# Minibinder mutations against a CRP-like cAMP-binding protein

The target is a CRP-like cAMP-binding protein from Streptomycetaceae, possibly a single domain of it.

Target sequence: MIMLDAGSTLITLTGQRGERALLAVRGAGDLLGELAVLDEQPRTASVIAAEACHVRIIPASEFLAFVEEHRLLAPLLRHAITRVREAETVRLELSTASVPVRLASALGRLSAAASSTASGLVVRLTQTELSQMIGASRNAVGNALRPWREAGWVTTESGGGLLIRNIGAIQSHAHTQA

Starting binder sequence: HRRIYLDPEFRGPYLILNFKVTEDGREDYFRIDVPFDYSIPYAYIDVWFAPEGNILRVETEDSRGNREVYRLPLN

Predicted structure:
């Protein structure tokens, strides 16, 4: 059980042949491994960081004892249900939505976890990582980003991240392309 | 792009911190065995990690405030 106190992390799934799928980005104040603890299944997620990161690591048994003592089961279940609903949304998007719509939706979810700056929200993902997250080619991701960059709604940061200046405009534009 | 992977595992009296650092096709692996005291209620290990030049700096602190710092050279 992992509690993310600072930094952003990537959650991946590794396939039997070594392929990786990016499942989510988690930010400060988030929990990692809560589903495995609740359903008593083996942990399958790794912490992936691009920057300085602070985590608190807790044995499952100690975490569950804390939850029981402080009567936190209902909040924990609500958190877990939110994670399941997020996964269902992503799965539906992969089968029904265009690349621009999938990318805009993913950037919207990342905005809640992103570092804030005076100029906007910073997303520390490469185009390759974005392509993995939404199940598209790097070229398709680049093509979707181009009009948003030209409009100034997103810019590339030094170090390979994105600065999101206007998530609402990005989302609106993506849906008009559908 | 540099990525830092952490795969923690509790094993016996230890928290095993398995680190992998990737950059430009290079991979570096490190293992840190952190003593873990199960006798402390709600015990945990805080871990700070950051790249600092060609070093991965890792700092741990347990529930009793015991701190360790590891400087792990990157290739």
């Amino acid at each position: 059980m992992i509690m993310l106190d600072a930094g952003s992390t990537l959650i991946t799934l590794t396939g039997q042949r070594g392929e990786r799928a990016l499942l989510a980005v988690r930010g400060a104040g988030d929990l990692l491994g809560e589903l495995a603890v609740l359903d008593e299944q083996p942990r399958t997620a790794s912490v992936i960081a691009a920057e300085a990161c602070h985590v608190r690591i807790i044995p499952a048994s100690e975490f569950l004892a804390f939850v029981e003592e402080h009567r936190l089961l209902a909040p924990l279940l609500r958190h877990a249900i939110t994670r399941v609903r997020e996964a269902e949304t992503v799965r539906l998007e992969l089968s029904t939505a265009s690349v621009p719509v999938r990318l805009a939706s993913a950037l919207g979810r990342l905005s809640a976890a992103a570092s804030s700056t005076a100029s906007g929200l910073v997303v520390r993902l490469t185009q390759t990582e974005l392509s993995q997250m939404i199940g598209a080619s790097r070229n398709a991701v680049g093509n979707a980003l181009r009009p948003w960059r030209e409009a100034g709604w997103v810019t590339t940061e030094s170090g390979g991240g994105l600065l999101i200046r206007n998530i609402g405009a990005i989302q609106s534009h993506a849906h008009t392309q559908a | 792009h540099r990525r830092i992977y952490l795969d923690p595992e509790f094993r016996g009296p230890y928290l095993i911190l398995n680190f992998k650092v990737t950059e430009d096709g290079r991979e570096d692996y490190f293992r840190i065995d952190v003593p873990f005291d199960y006798s402390i209620p709600y015990a945990y290990i805080d871990v700070w990690f950051a790249p600092e030049g060609n070093i991965l700096r890792v700092e741990t602190e347990d529930s009793r405030g015991n701190r360790e710092v590891y400087r792990l050279p990157l290739n």

Every structure and binding outcome here comes from computation, and nothing has been measured.

## p.Tyr29His

Should p.Tyr29His be made, recognition of the target is predicted to continue essentially unaltered. Position 29 lies on the binder's third strand, where neither ring makes steady contact with the target. The starting design remains the incumbent.

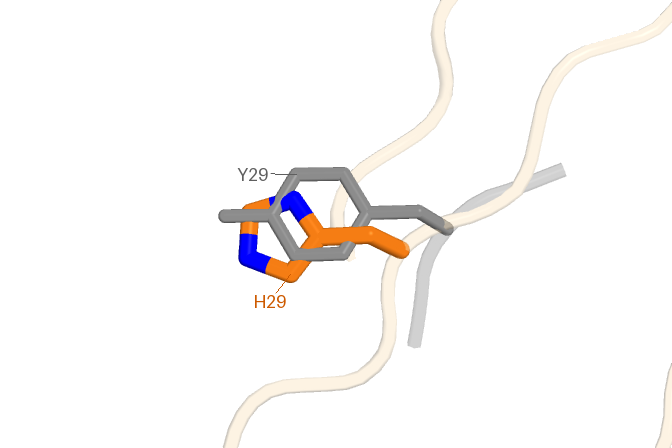
Close-up of p.Tyr29His, with the old side chain in gray and the new in orange; target residues, blue in these views, are too distant to appear. Each close-up shows one of several predicted models, with close polar atoms joined by dashes; the description keeps to bonds found in a majority of the models.

## p.Tyr42Leu

p.Tyr42Leu is predicted to be unfavorable for binding. From a binder loop, Tyr42 lies against the target's helical residues Ala65, Phe66 and Glu69, hydrogen-bonding to Glu69 and, through its backbone, to Glu62. Leucine gives all this up and settles on target Arg56 as the pose shifts. The backbone bond to target Ile57 passes from binder Ile45 to Ala43, and binder Asp46 loses its salt bridge with Arg56. Leucine may be too short to hold the loop against the helix, and it is not kept.

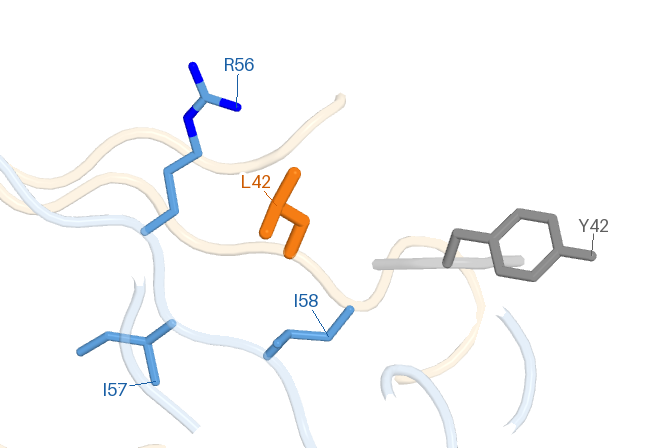
Close-up of p.Tyr42Leu with target Arg56, Ile57 and Ile58, the old binder laid onto the new pose.

## p.Tyr42Arg

Checked in silico, p.Tyr42Arg looks like a wash. Arginine loses the contacts with target Ala65 and Glu69 but preserves the backbone bond to Glu62 and the packing on Phe66. Taken with leucine, this suggests that reaching Phe66 matters more than having an aromatic ring. The incumbent keeps Tyr42.

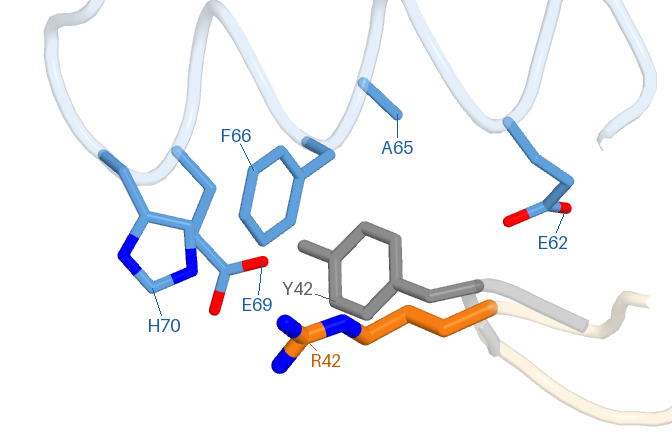
Close-up of p.Tyr42Arg with target Glu62, Ala65, Phe66, Glu69 and His70.

## p.Asp46Arg

Swap in p.Asp46Arg and the design ends up a stronger predicted binder. On the binder's fourth strand, Asp46 hydrogen-bonds to target His54 and forms a salt bridge with Arg56. Arginine still packs on Arg56, despite the like charge, and reaches target Asp5 for a new salt bridge. Elsewhere, binder Tyr44 gains target Ile58 and binder Phe49 gains target Val47, while binder His1 lets go of target Gly159 and Gly160. With so much adjusting, the gain is hard to assign to any one contact. This variant becomes the incumbent.

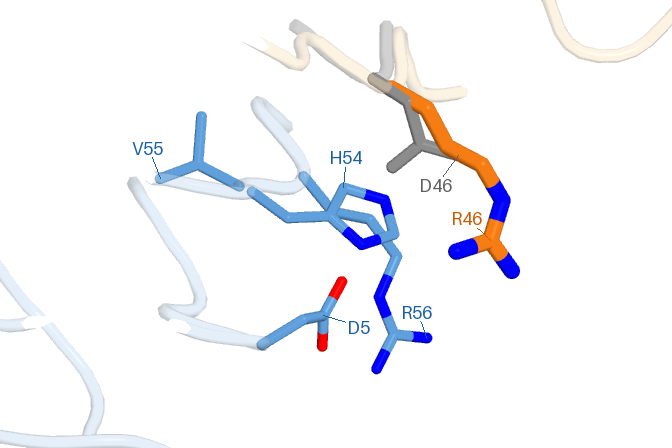
Close-up of p.Asp46Arg with target Asp5, His54, Val55 and Arg56.

## p.Ile55Thr

Should p.Ile55Thr be made, recognition is expected to deteriorate sharply. Neither residue, on the binder's fifth strand, makes steady contact with the target, yet the pose shifts. Binder Ala43 now pairs with target Ile57 and binder Ile45 with target Val55, while binder Tyr42 loses target Glu62 and Ala65. The effect is presumably indirect, with a smaller, polar side chain perhaps unsettling the binder's own fold. Ile55 stays.

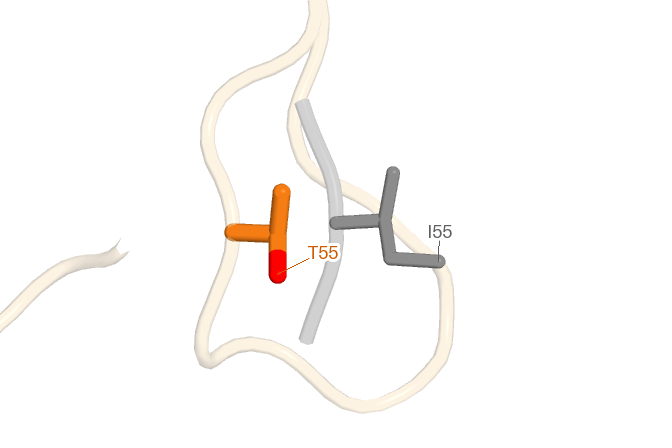
Close-up of p.Ile55Thr, with no target residue near enough to draw.

## p.His1Met

p.His1Met is favorable for binding in the prediction. In the incumbent, the binder's N-terminal histidine rests only on target Thr126. Methionine instead lies against target Arg124, Leu125 and Gly160, and farther away binder Val47 picks up packing on target Val55. A flexible, nonpolar chain probably fits this patch better than a rigid, polar ring. The new incumbent carries both Met1 and Arg46.

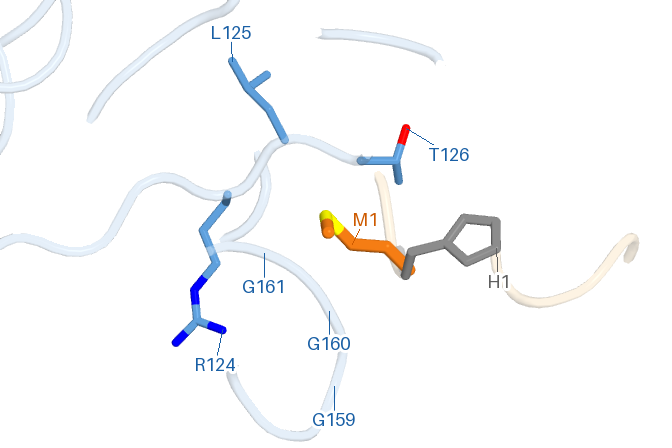
Close-up of p.His1Met with target Arg124 through Thr126 and Gly159 through Gly161.

## p.Phe36Tyr

In silico, p.Phe36Tyr comes out about even. Either ring packs on target Pro59 from this binder loop, as aromatics often do with proline, and the hydroxyl finds no target partner. Binder Arg46 gains a hydrogen bond to target His54 without evident benefit. Phe36 is retained.

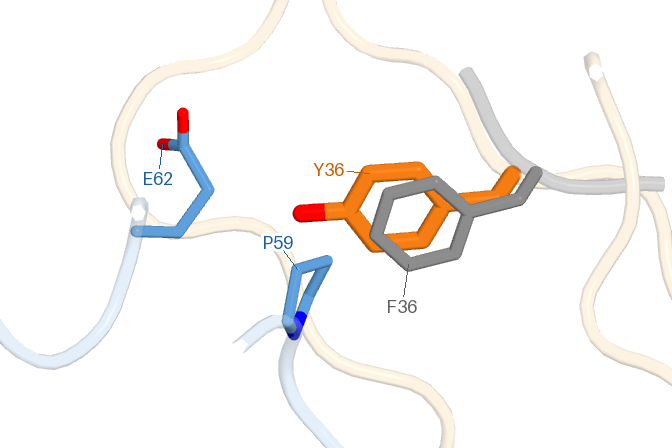
Close-up of p.Phe36Tyr with target Pro59 and Glu62.

## p.Phe49His

Swap in p.Phe49His and the model gives a weaker binder. Phe49, on the fourth strand, covers target Val47, Ala49 and Cys53, and its backbone hydrogen-bonds to that of Cys53. Histidine keeps only the interactions with Cys53. Binder Asp7 also loses its hydrogen bond to target Ser46, and binder Pro51 leaves target Glu51. The smaller, polar ring seems a poor cover for this hydrophobic patch, and the incumbent stands.

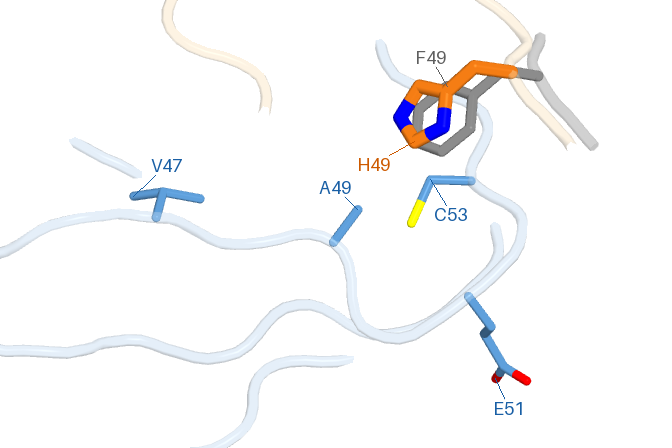
Close-up of p.Phe49His with target Val47, Ala49, Glu51 and Cys53.

## p.Ala43Gly

With p.Ala43Gly, recognition should continue much as before, according to the model. This binder loop residue only grazes target Ile58, Pro59 and Glu62, and glycine does likewise. The methyl group apparently contributes little, and the mutation is not carried forward.

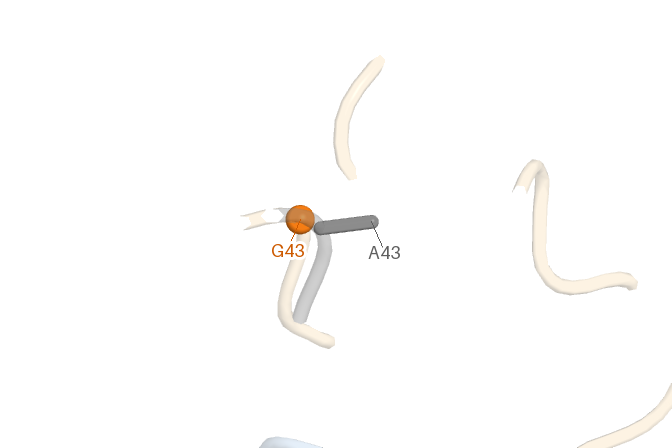
Close-up of p.Ala43Gly, with no target residue near enough to draw.

## p.Ala43His

p.Ala43His is computed to be neutral for binding. The larger side chain makes the same glancing approach to target Ile58, Pro59 and Glu62. Since both removing and adding bulk are tolerated, the side chain probably has room around it. Ala43 stays.

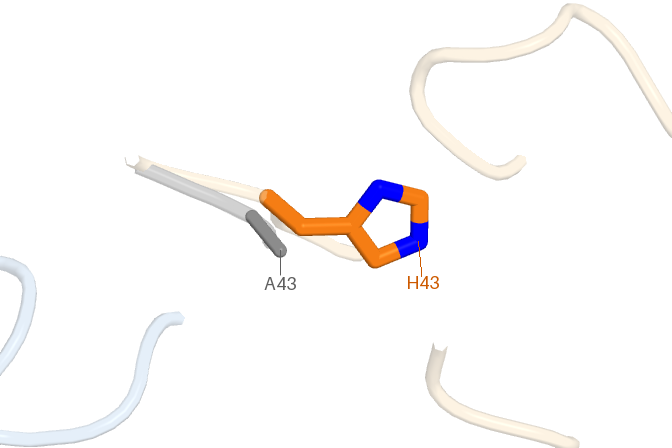
Close-up of p.Ala43His, with no target residue in range.

## p.Phe49Val

Checked in silico, p.Phe49Val looks like a downgrade. Valine maintains the backbone bond to target Cys53 but loses the packing on target Val47, Ala49 and Cys53. Its binder neighbors Ala50 and Pro51 also come away from target Ala52 and Glu51. As both histidine and valine fall short, the site appears to need size and hydrophobicity together. The incumbent keeps Phe49.

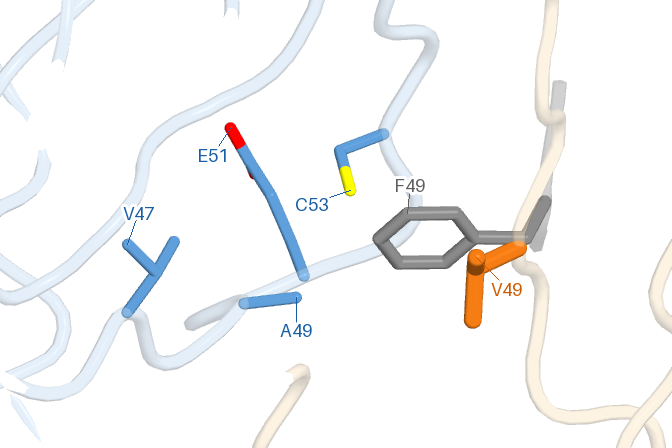
Close-up of p.Phe49Val with target Val47, Ala49, Glu51 and Cys53.

## p.Leu17His

Swap in p.Leu17His and predicted binding ends up far weaker. Leu17, on the binder's second strand, just brushes target Ile57. With histidine, the complex cannot be modelled reliably, so there are no new contacts to interpret. Such a light touch hardly explains the loss, although a polar ring might disturb hydrophobic packing behind the binding face. Leu17 is retained.

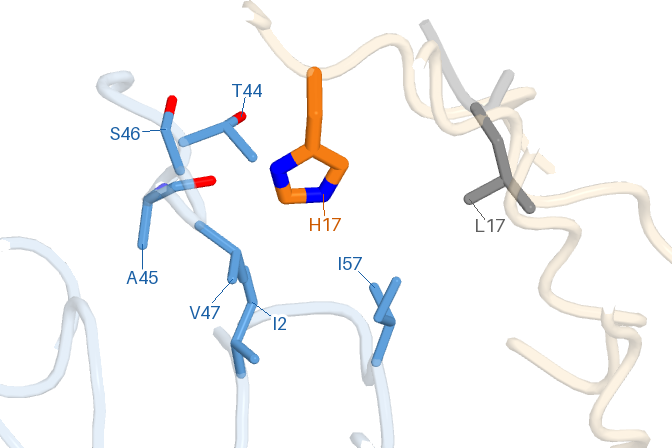
Close-up of p.Leu17His laid onto the incumbent's pose, with target Ile2, Thr44 through Val47, and Ile57.

## p.Tyr44Phe

Should p.Tyr44Phe be made, the model expects recognition to be little changed. Both rings pack from a binder loop onto target Arg56 and Ile58, so the hydroxyl seems dispensable. Binder Tyr38 gains contact with target Pro59, but the incumbent is not displaced.

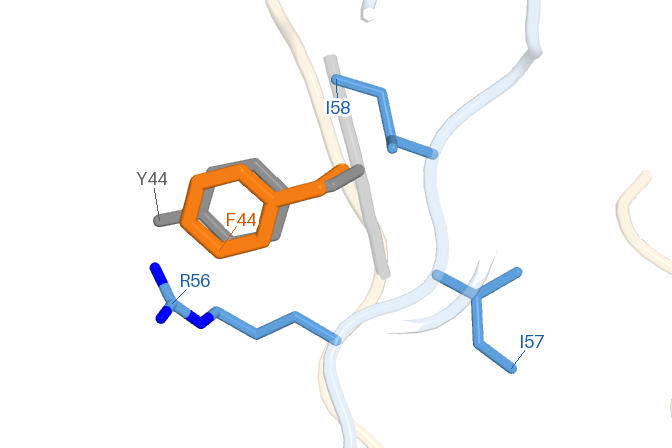
Close-up of p.Tyr44Phe with target Arg56, Ile57 and Ile58.

## p.Arg46Gln

p.Arg46Gln is neutral for predicted binding. In the current incumbent, binder Arg46 packs on target Arg56 but no longer shows the salt bridge to Asp5. Glutamine keeps the packing, removes the like-charge pairing and hydrogen-bonds to target His54, while binder Phe49 loses target Val47. Positive charge thus seems unnecessary, and the earlier gain may owe more to replacing the short, acidic aspartate with a longer side chain. Arg46 stays.

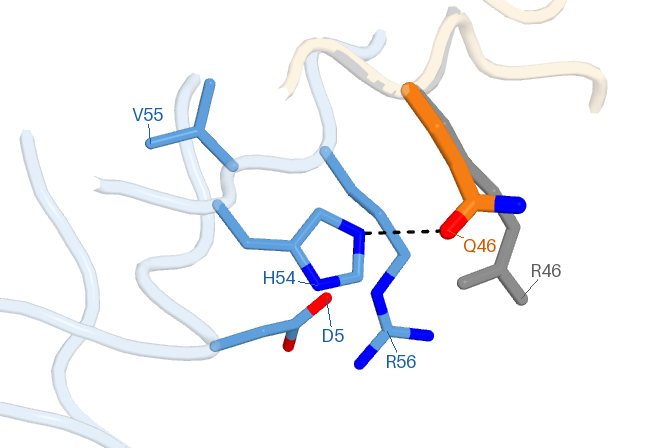
Close-up of p.Arg46Gln with target Asp5, His54, Val55 and Arg56.

## p.Ile40His

Checked in silico, p.Ile40His makes little difference. At this binder loop position, either side chain only skims target Glu62. Binder Pro51 loses its contact with target Glu51 at no apparent cost. The incumbent is unchanged.

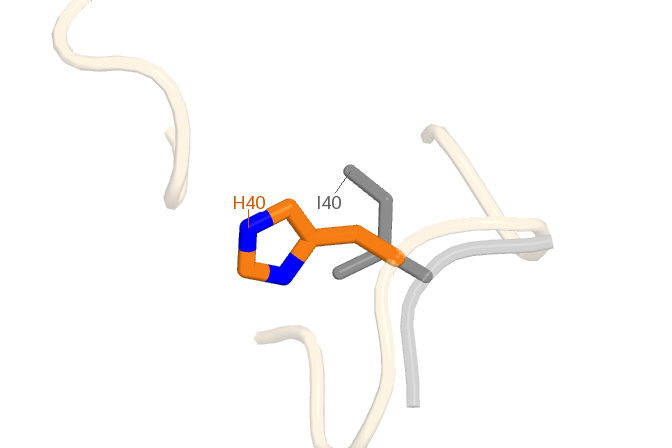
Close-up of p.Ile40His, with no target residue close enough to show.

## p.Arg3Tyr

Swap in p.Arg3Tyr and the result is a weaker binder in the model. On the binder's first strand, Arg3 packs on target Leu10, hydrogen-bonds to the backbone of Arg124 and forms a salt bridge with Glu129. Tyrosine keeps the hydrogen bond and packs on target Ala50 and Leu125, but gives up Leu10 and cannot supply the charge. Binder Met1, Val47 and Phe49 also lose some packing. The missing salt bridge is a plausible cause, and Arg3 is retained.

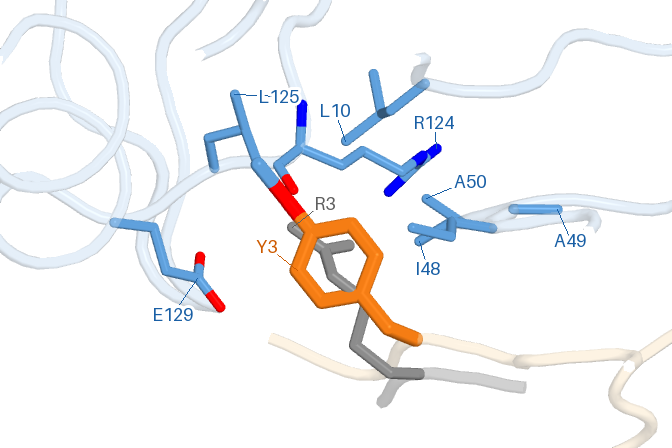
Close-up of p.Arg3Tyr with target Leu10, Ile48 through Ala50, Arg124, Leu125 and Glu129.

## The resulting design: p.His1Met + p.Asp46Arg

The best design overall carries p.His1Met + p.Asp46Arg. It is predicted to bind far better than the starting design, and its interface is modelled with confidence.

Final binder sequence: MRRIYLDPEFRGPYLILNFKVTEDGREDYFRIDVPFDYSIPYAYIRVWFAPEGNILRVETEDSRGNREVYRLPLN

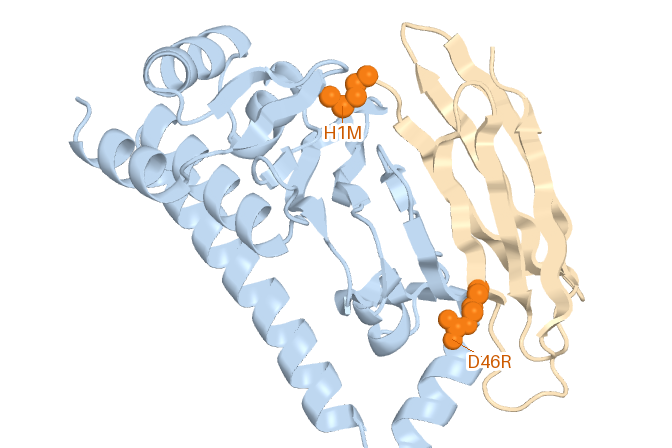
The whole final complex, with the target in pale blue, the binder in pale orange and the mutated side chains as orange spheres.

## What the target wants from a binder

The predictions favor a binder that pairs with target strands on both sides of the site. Binder Ile4 and Leu6 form backbone bonds with target Ala49 and Val47, while binder Ile45, Val47 and Phe49 do so with target Ile57, Val55 and Cys53. Between them, binder Pro8, Phe10 and Leu15 gather on target Ile57, although none of these three was varied.

Among the binder's side chains, the models prefer a large hydrophobic ring at 49, a flexible nonpolar residue at 1, and arginine at 3 to meet target Glu129. Position 42 appears to need enough length to reach target Phe66, which tyrosine or arginine provides. At 46, beside target Arg56, arginine is favored over aspartate, and glutamine does about as well. Phenylalanine and tyrosine serve equally at 36 and 44, while 29, 40 and 43 tolerate the mutations tried.

The predictions argue against smaller or more polar residues at 49, leucine at 42 and tyrosine at 3. The largest predicted losses come from polar replacements of binder Leu17 and Ile55, which have little or no contact with the target, so these hydrophobic residues are best preserved along with the interface itself.